# Mutating a minibinder against a Helicobacter canis tRNA ligase domain

The binder covers a surface of exposed strand, flanking helices and short loops, much of it hydrophobic. The target is the His/Gly/Thr/Pro-type tRNA ligase C-terminal domain-containing protein of Helicobacter canis.

Target sequence: MQVIIANTKNEQQSRYALELYQALLARGVAVLCDDRDLRFGAKMADFELVGAALYGIVVGKGLESGVIECIKRDGLEKQELSATEVQVVCEAIMERLER

Starting 79-residue binder: SRAEIARLVQRVLREILRGEDRPLTLRSVFEIVRRLRSNRPFRRFLYGPDGERGRPTREGLRRALTMTARVHTAARLAQ

Backbone model:
Amino acid sequence: MQVIIANTKNEQQSRYALELYQALLARGVAVLCDDRDLRFGAKMADFELVGAALYGIVVGKGLESGVIECIKRDGLEKQELSATEVQVVCEAIMERLER
Amino acid sequence: SRAEIARLVQRVLREILRGEDRPLTLRSVFEIVRRLRSNRPFRRFLYGPDGERGRPTREGLRRALTMTARVHTAARLAQ
């Protein structure tokens, strides 16, 4: 399963996170949203520590520049993904899950 | 059994979401844990046979998050 991490107080980031959540769900990808009213660093620490998700998908300030981050839980490798189209992000996530 | 736990989680999840098309969140998972914390098979699932009382272990939380996400995804695809 995957987790989407977004700032719940930012409307653009929250809307994108919801759209991505629903697109991943429609493709059969198990996904949760971390909707807690916590700082981003606390959500990242829990993602690392609990280890329930294979990938963390960070919808943050980079969304203004058309990017989001995909973080593999094992090794914490970060990759930027183009956020212009939600479906492109979905394809990238599915490719990583199939490997 | 895992099948028994999955059915308990599915039942509670249906009550929490009430068929609404909202994202599955950590609050939903914590609510499931809260509602099922007295159920002995569910406690054994969360804590294991020798787990700590009062709080789920990290492993238990991982299992609960994973089970809930998979149950929710399966239910949504069946619609």

Initially, binder Leu24 and Leu26 form backbone hydrogen bonds with target Cys33, while the binder's helix 4 lies across target Leu25, Leu32 and Ala52. All structures and binding outcomes here are computed, not measured. Each mutant is compared with the baseline, the best design so far.

## Mutant 1

Q10L, D21R and A75P together are predicted to weaken binding. Of the original residues, only Asp21 reaches the target, grazing its Gln22. The mutant has no reliable pose; proline may disrupt helix 4, but its effect is not isolated.

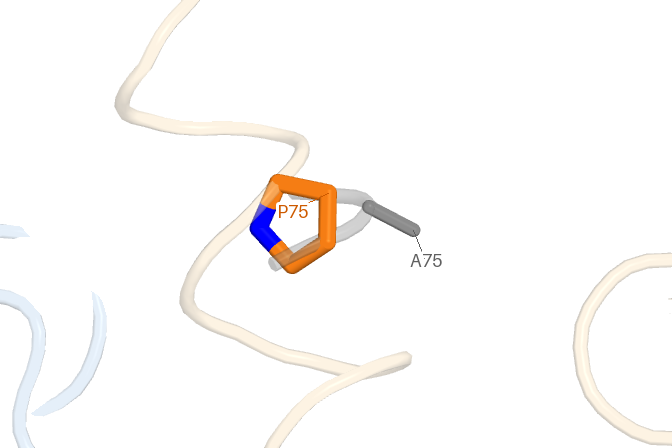
A75P overlaid on the baseline pose, old side chain gray and new orange, with no target residue (blue in other close-ups) near enough to draw. Throughout, dashed lines are the polar contacts of just the one model drawn; the discussion ignores those that don't recur across predictions.

## Mutant 2

Swapping in L24H, L26V, R27K and L77K is expected to leave a weaker binder. In the baseline, Leu24 rests against target Tyr21 and Leu32, and binder Arg27 forms a salt bridge with target Asp35. The mutant cannot be placed confidently, perhaps because polar or shorter side chains replace leucines poorly.

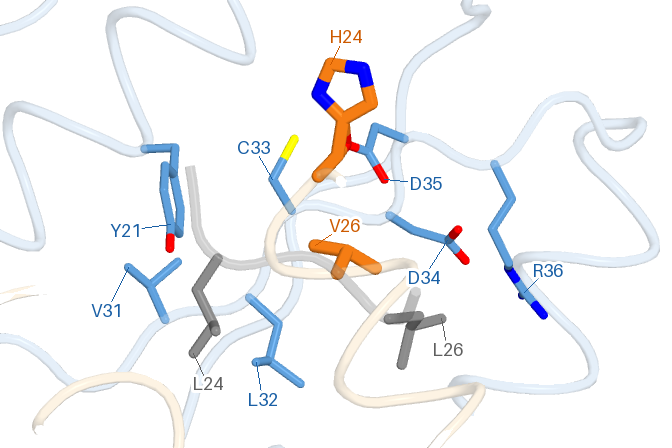
L26V and L24H beside target Tyr21 and Val31 through Arg36.

## Mutant 3

With R58K, A69Q, R70I and L77K in place, the binder is predicted to bind worse. All lie in helix 4, where Arg58 hydrogen-bonds to the backbone of target Leu49 and the binder's small Ala69 meets target Met1. Glutamine might crowd that spot, though the new contacts are unresolved.

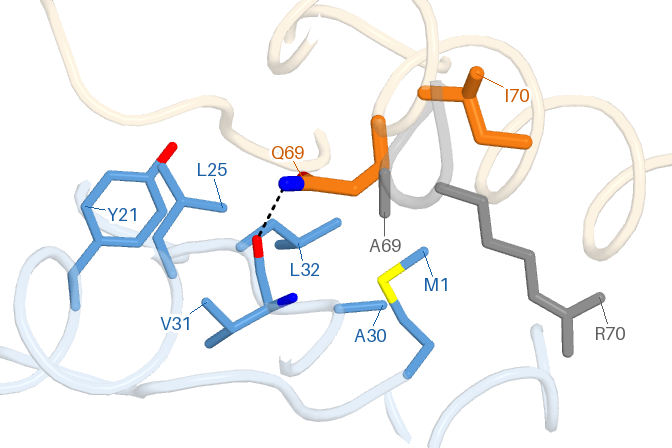
A69Q and R70I near target Met1, Ala30 and Leu32.

## Mutant 4

R14E, F45L and L65M strengthen predicted binding, and all enter the baseline. Binder positions 14 and 45 make no lasting target contact. In helix 4, the flexible, hydrophobic Met65 covers target Leu32 and Ala52 just as leucine does, while binder Arg58 loses its hydrogen bond. These contacts do not explain the gain.

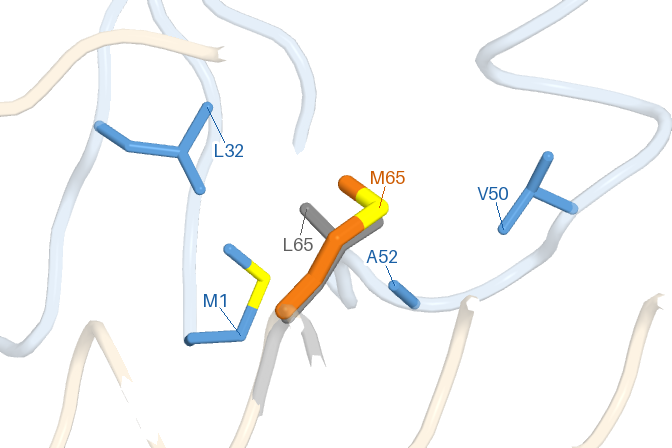
L65M among target Met1, Leu32, Val50 and Ala52.

## Mutant 5

Introducing L24W, L26M and T66V yields a weaker binder in the predictions. The baseline leucines flank the backbone pairing with target Cys33, and binder Thr66 touches target Met1. No dependable pose emerges; bulky tryptophan may fit poorly beside the strand.

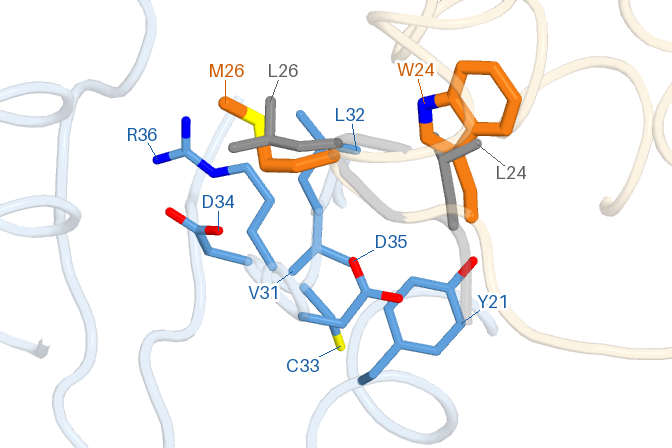
L26M and L24W alongside target Tyr21 and Val31 through Arg36.

## Mutant 6

Carrying L61F, T66M and H72L, the binder is expected to bind less well. In helix 4, Leu61 only brushes target Val50, while binder His72 hydrogen-bonds to target Tyr21. A leucine side chain cannot make that bond, but without a trustworthy pose the cause stays open.

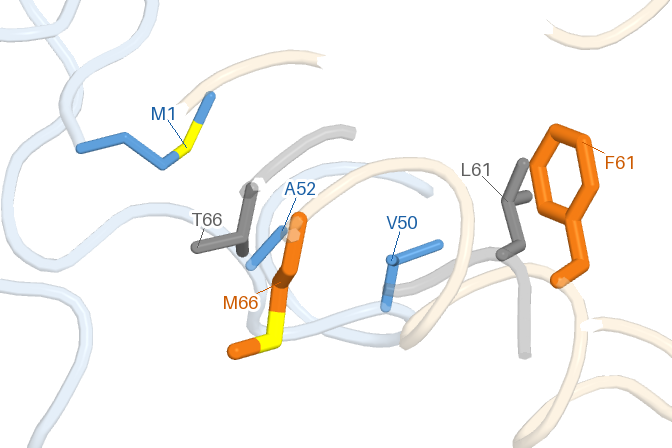
T66M and L61F overlaid on the baseline pose, with target Met1, Val50 and Ala52.

## Mutant 7

E4A, D50A, M65L and H72R sharply weaken computed binding. Binder Glu4 and Asp50 lack steady target contacts, and M65L restores the starting residue. The mutant's placement is uncertain, but a long, charged arginine may be ill suited to the histidine's site against target Leu25.

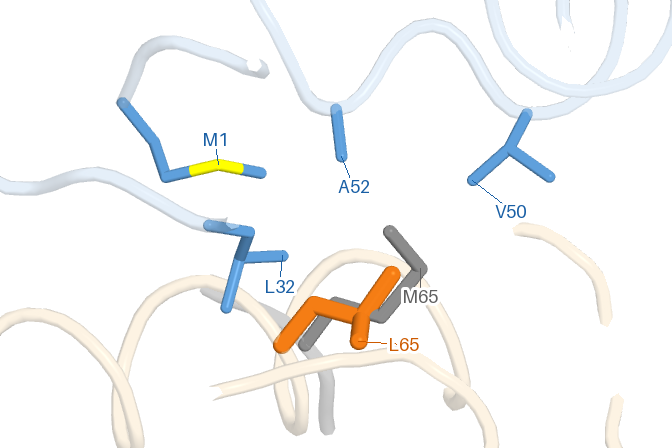
M65L with target Met1, Leu32, Val50 and Ala52.

## Mutant 8

Swapping in L24I, R62Y and M65V is predicted to leave a much weaker binder. Baseline Leu24 and Met65 both contact target Leu32, and binder Arg62 lies along the target loop from Val50 to Ala52. Side chains that branch near the backbone may pack differently here, though no reliable pose confirms it.

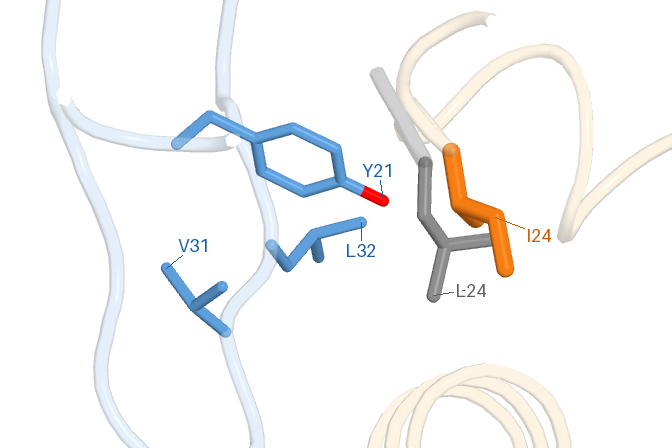
L24I beside target Tyr21, Val31 and Leu32.

## Mutant 9

With Y47F and R58E in place, modelled binding is far worse. Binder Tyr47, in helix 3, has no steady target contact, whereas Arg58 leans on target Leu49 and Val50. The new contacts are unresolved; either the charge reversal or the loss of a hydroxyl within the binder could matter.

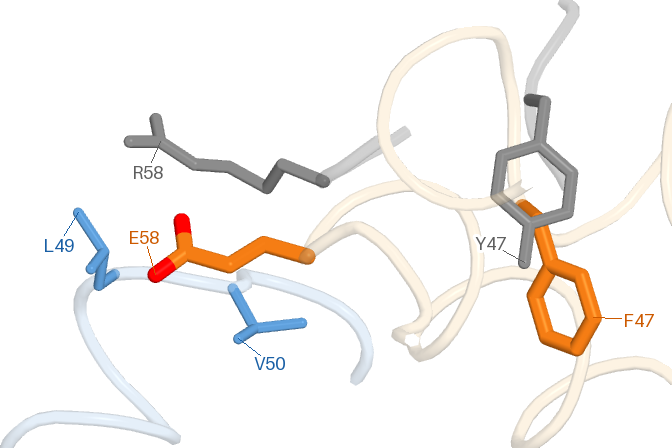
R58E and Y47F, with target Leu49 and Val50.

## Mutant 10

P23Y and V29Q are predicted to weaken binding greatly. The binder's loop residue Pro23 nestles against target Leu18, Tyr21 and Cys33, while its Val29 skims target Leu32. No convincing pose results, possibly because proline's rigidity helps position the neighboring backbone for pairing.

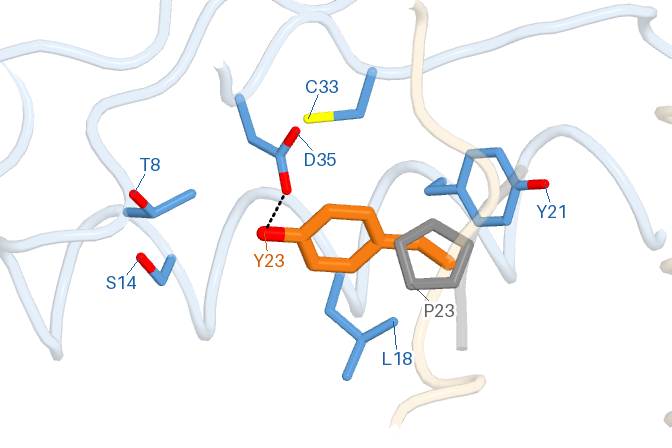
P23Y near target Leu18, Tyr21, Cys33 and Asp35.

## Mutant 11

Substituting R22E, L24R, R58E and L77F is expected to give a far weaker binder. L24R puts a charge where leucine meets target Tyr21 and Leu32, and R58E again reverses a charge beside target Leu49. Either could be costly, but the mutant cannot be placed reliably.

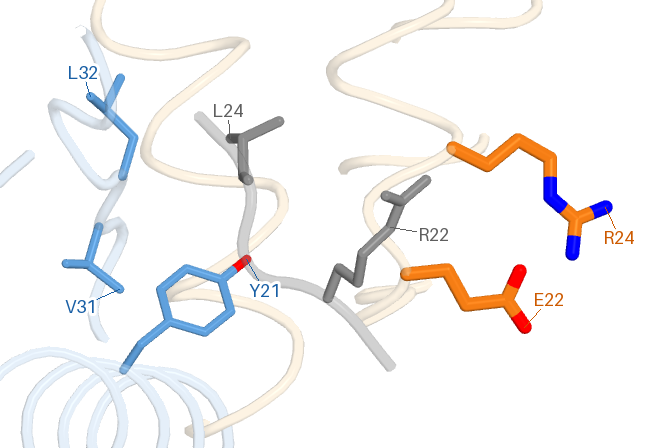
L24R and R22E overlaid on the baseline pose, with target Tyr21, Val31 and Leu32.

## Mutant 12

With R11D and H72I in place, the binder is predicted to bind far better, and both join the baseline. Binder position 11 makes no steady target contact before or after. Position 72 trades histidine's contacts with target Tyr21 and Leu25 for isoleucine's hydrophobic packing against target Leu32.

The pose also shifts. Binder Thr25, Arg27 and Val29 gain contacts with target Cys33, Arg36 and Leu32, respectively, while binder Leu24 loses its packing and Thr25 leaves target Asp35. Binder Met65 now lies against target Leu49 and Val50. Isoleucine may favor this new seating, although its effect cannot be separated from that of R11D.

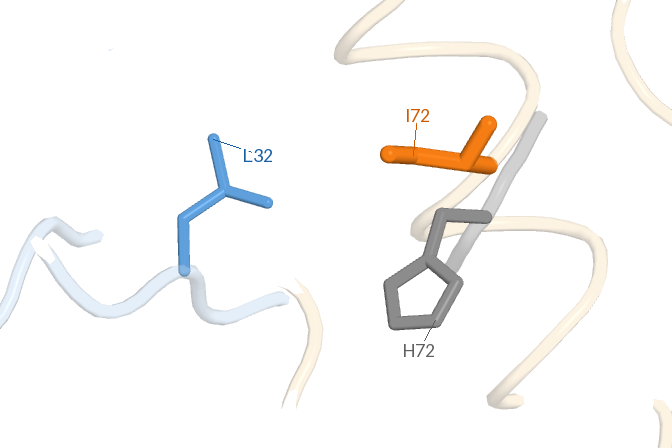
H72I beside target Leu32, with the old binder overlaid on the new pose.

## Mutant 13

T66R, R70E, I72V and T73A greatly reduce predicted binding. Binder Arg66 lacks threonine's hydrogen bond to the backbone of target Gly51, and binder Glu70 only grazes target Ala52. The smaller Val72 scarcely reaches target Leu32, while binder Ala73 exchanges target Ala30 and Leu32 for Met1. Despite gains elsewhere, binder Leu24 also loses its backbone bond to target Cys33. Thinner packing along helix 4 may loosen the interface.

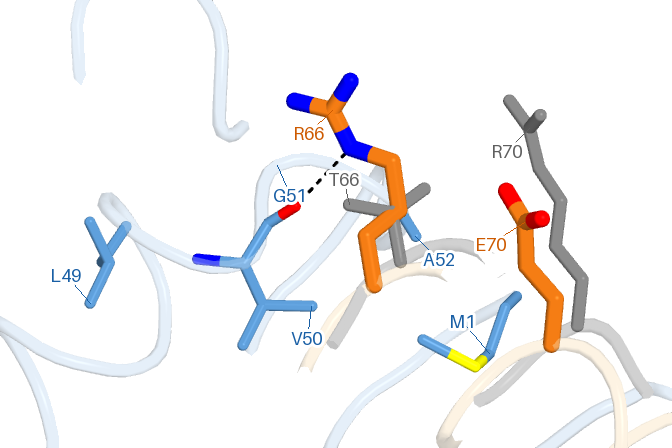
T66R and R70E near target Met1 and Leu49 through Ala52.

## Mutant 14

Swapping in R27Q, R58K, A69S and R76A is expected to leave a much weaker binder. Baseline Arg76 now hydrogen-bonds to target Tyr21 and rests on target Leu25, which alanine is probably too short to reach. Without a dependable pose, the other mutations remain suspects too.

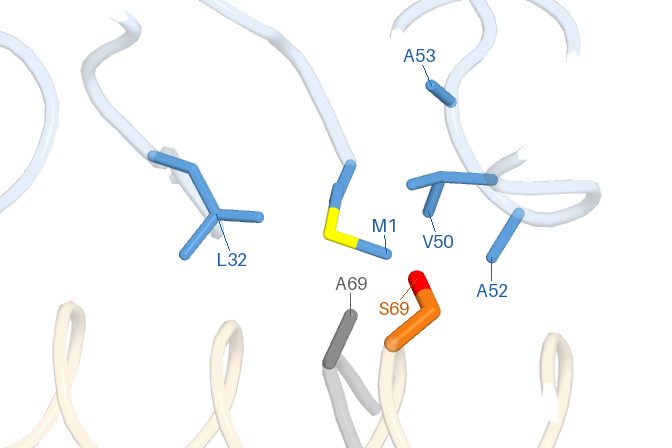
A69S overlaid on the baseline pose, near target Met1, Leu32 and Ala52.

## Mutant 15

With V29N, M65D and R70Y, computed binding is far worse. Baseline Val29 covers target Leu32, and binder Met65 covers target Leu49 and Val50. The new contacts are uncertain, but burying polar asparagine or charged aspartate against these hydrophobic residues is likely to be costly.

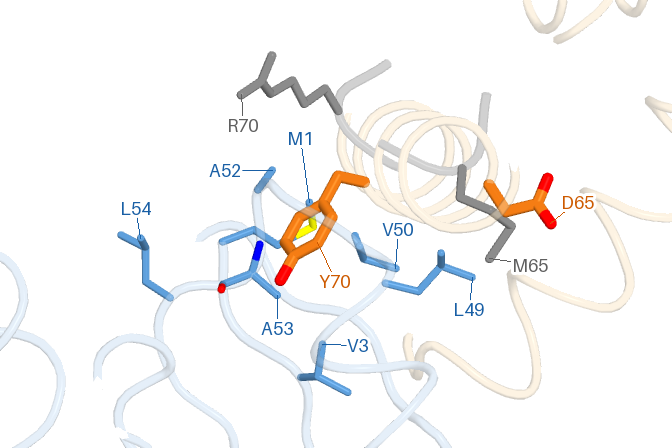
R70Y and M65D overlaid on the baseline pose, near target Met1, Leu49, Val50 and Ala52.

## Mutant 16

Q10L, D50A, M67F and R70E are predicted to strengthen binding, and all are carried forward. Only Glu70 steadily touches the target, keeping arginine's contact with target Ala52 and adding Met1; binder Met65 meanwhile loses target Val50. The added packing may help, as might changes within the binder. Q10L, D50A and R70E each appear in earlier rejected mutants, so a group's outcome need not apply to each member.

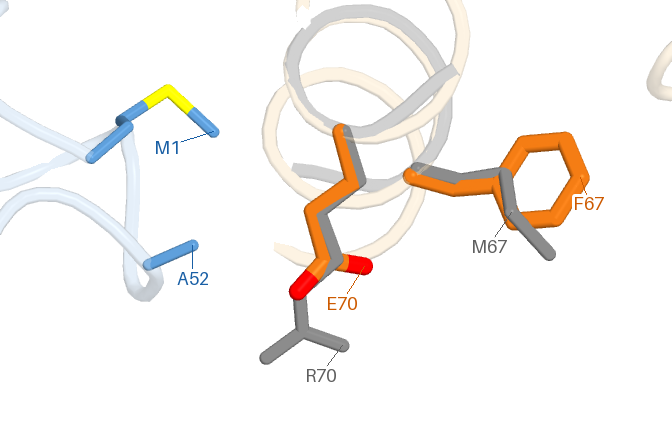
R70E and M67F, with target Met1 and Ala52.

## Mutant 17

Introducing P23F, F30M, R62S and L77A leaves a far weaker binder in the predictions. Binder Phe23 adds contacts with target Cys33 and Asp35, and R62S removes a positive charge near target Arg73 while adding a hydrogen bond to the backbone of target Leu49. However, F30M gives up target Leu49, and binder Ala77 hardly reaches the target patch of Leu25 and Gly28 through Ala30 that leucine covers. The lost hydrophobic packing may outweigh the gains.

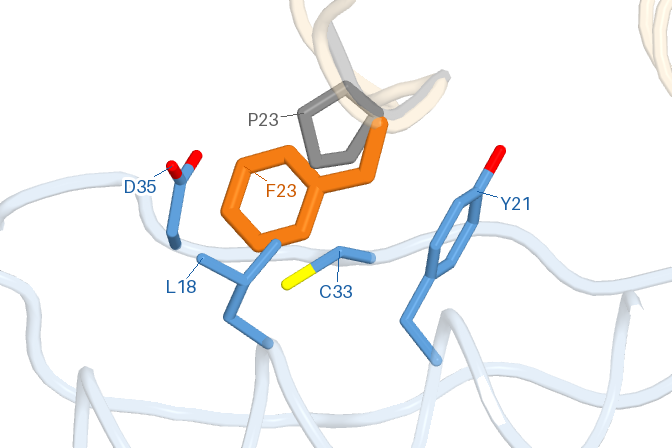
P23F beside target Leu18, Tyr21, Cys33 and Asp35.

## What the target wants from a binder

Mutant 16 is the best design, with a confidently modelled interface and far better predicted binding than the start. It carries Q10L, R11D, R14E, F45L, D50A, L65M, M67F, R70E and H72I.

Final sequence: SRAEIARLVLDVLEEILRGEDRPLTLRSVFEIVRRLRSNRPFRRLLYGPAGERGRPTREGLRRAMTFTAEVITAARLAQ

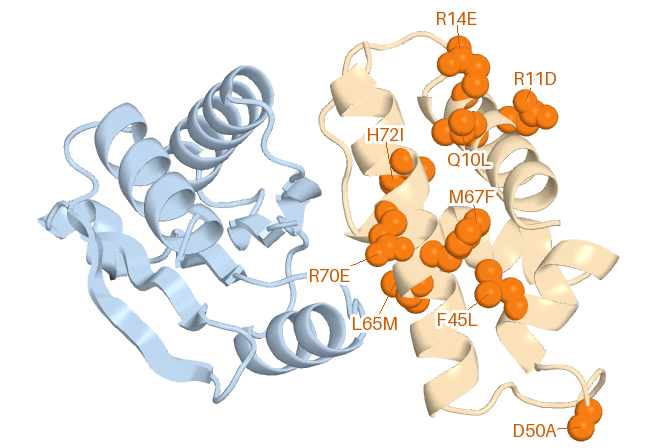
The final complex, target pale blue and binder pale orange, with side chains that differ from the start as orange spheres.

The predictions favor backbone pairing of binder Leu24 and Leu26 with target Cys33, with the binder's rigid Pro23 alongside. They also favor hydrophobic cover: binder Val29 on target Leu32, binder Phe30, Leu61 and Met65 on target Leu49, and binder Leu77 on target Leu25 and the adjoining loop. Hydrogen-bond donors complete the interface, with binder Thr66 reaching the backbone of target Gly51 and binder Arg76 reaching target Tyr21. Isoleucine at binder position 72 accompanies the large predicted gain, though it is not among the final design's steady contacts.

Because the mutations come in groups, the cautions are inferences. The predictions lean against putting proline in helix 4, disturbing binder positions 23 to 26, reversing the charge of binder Arg58, or making the interface's hydrophobic side chains smaller or polar.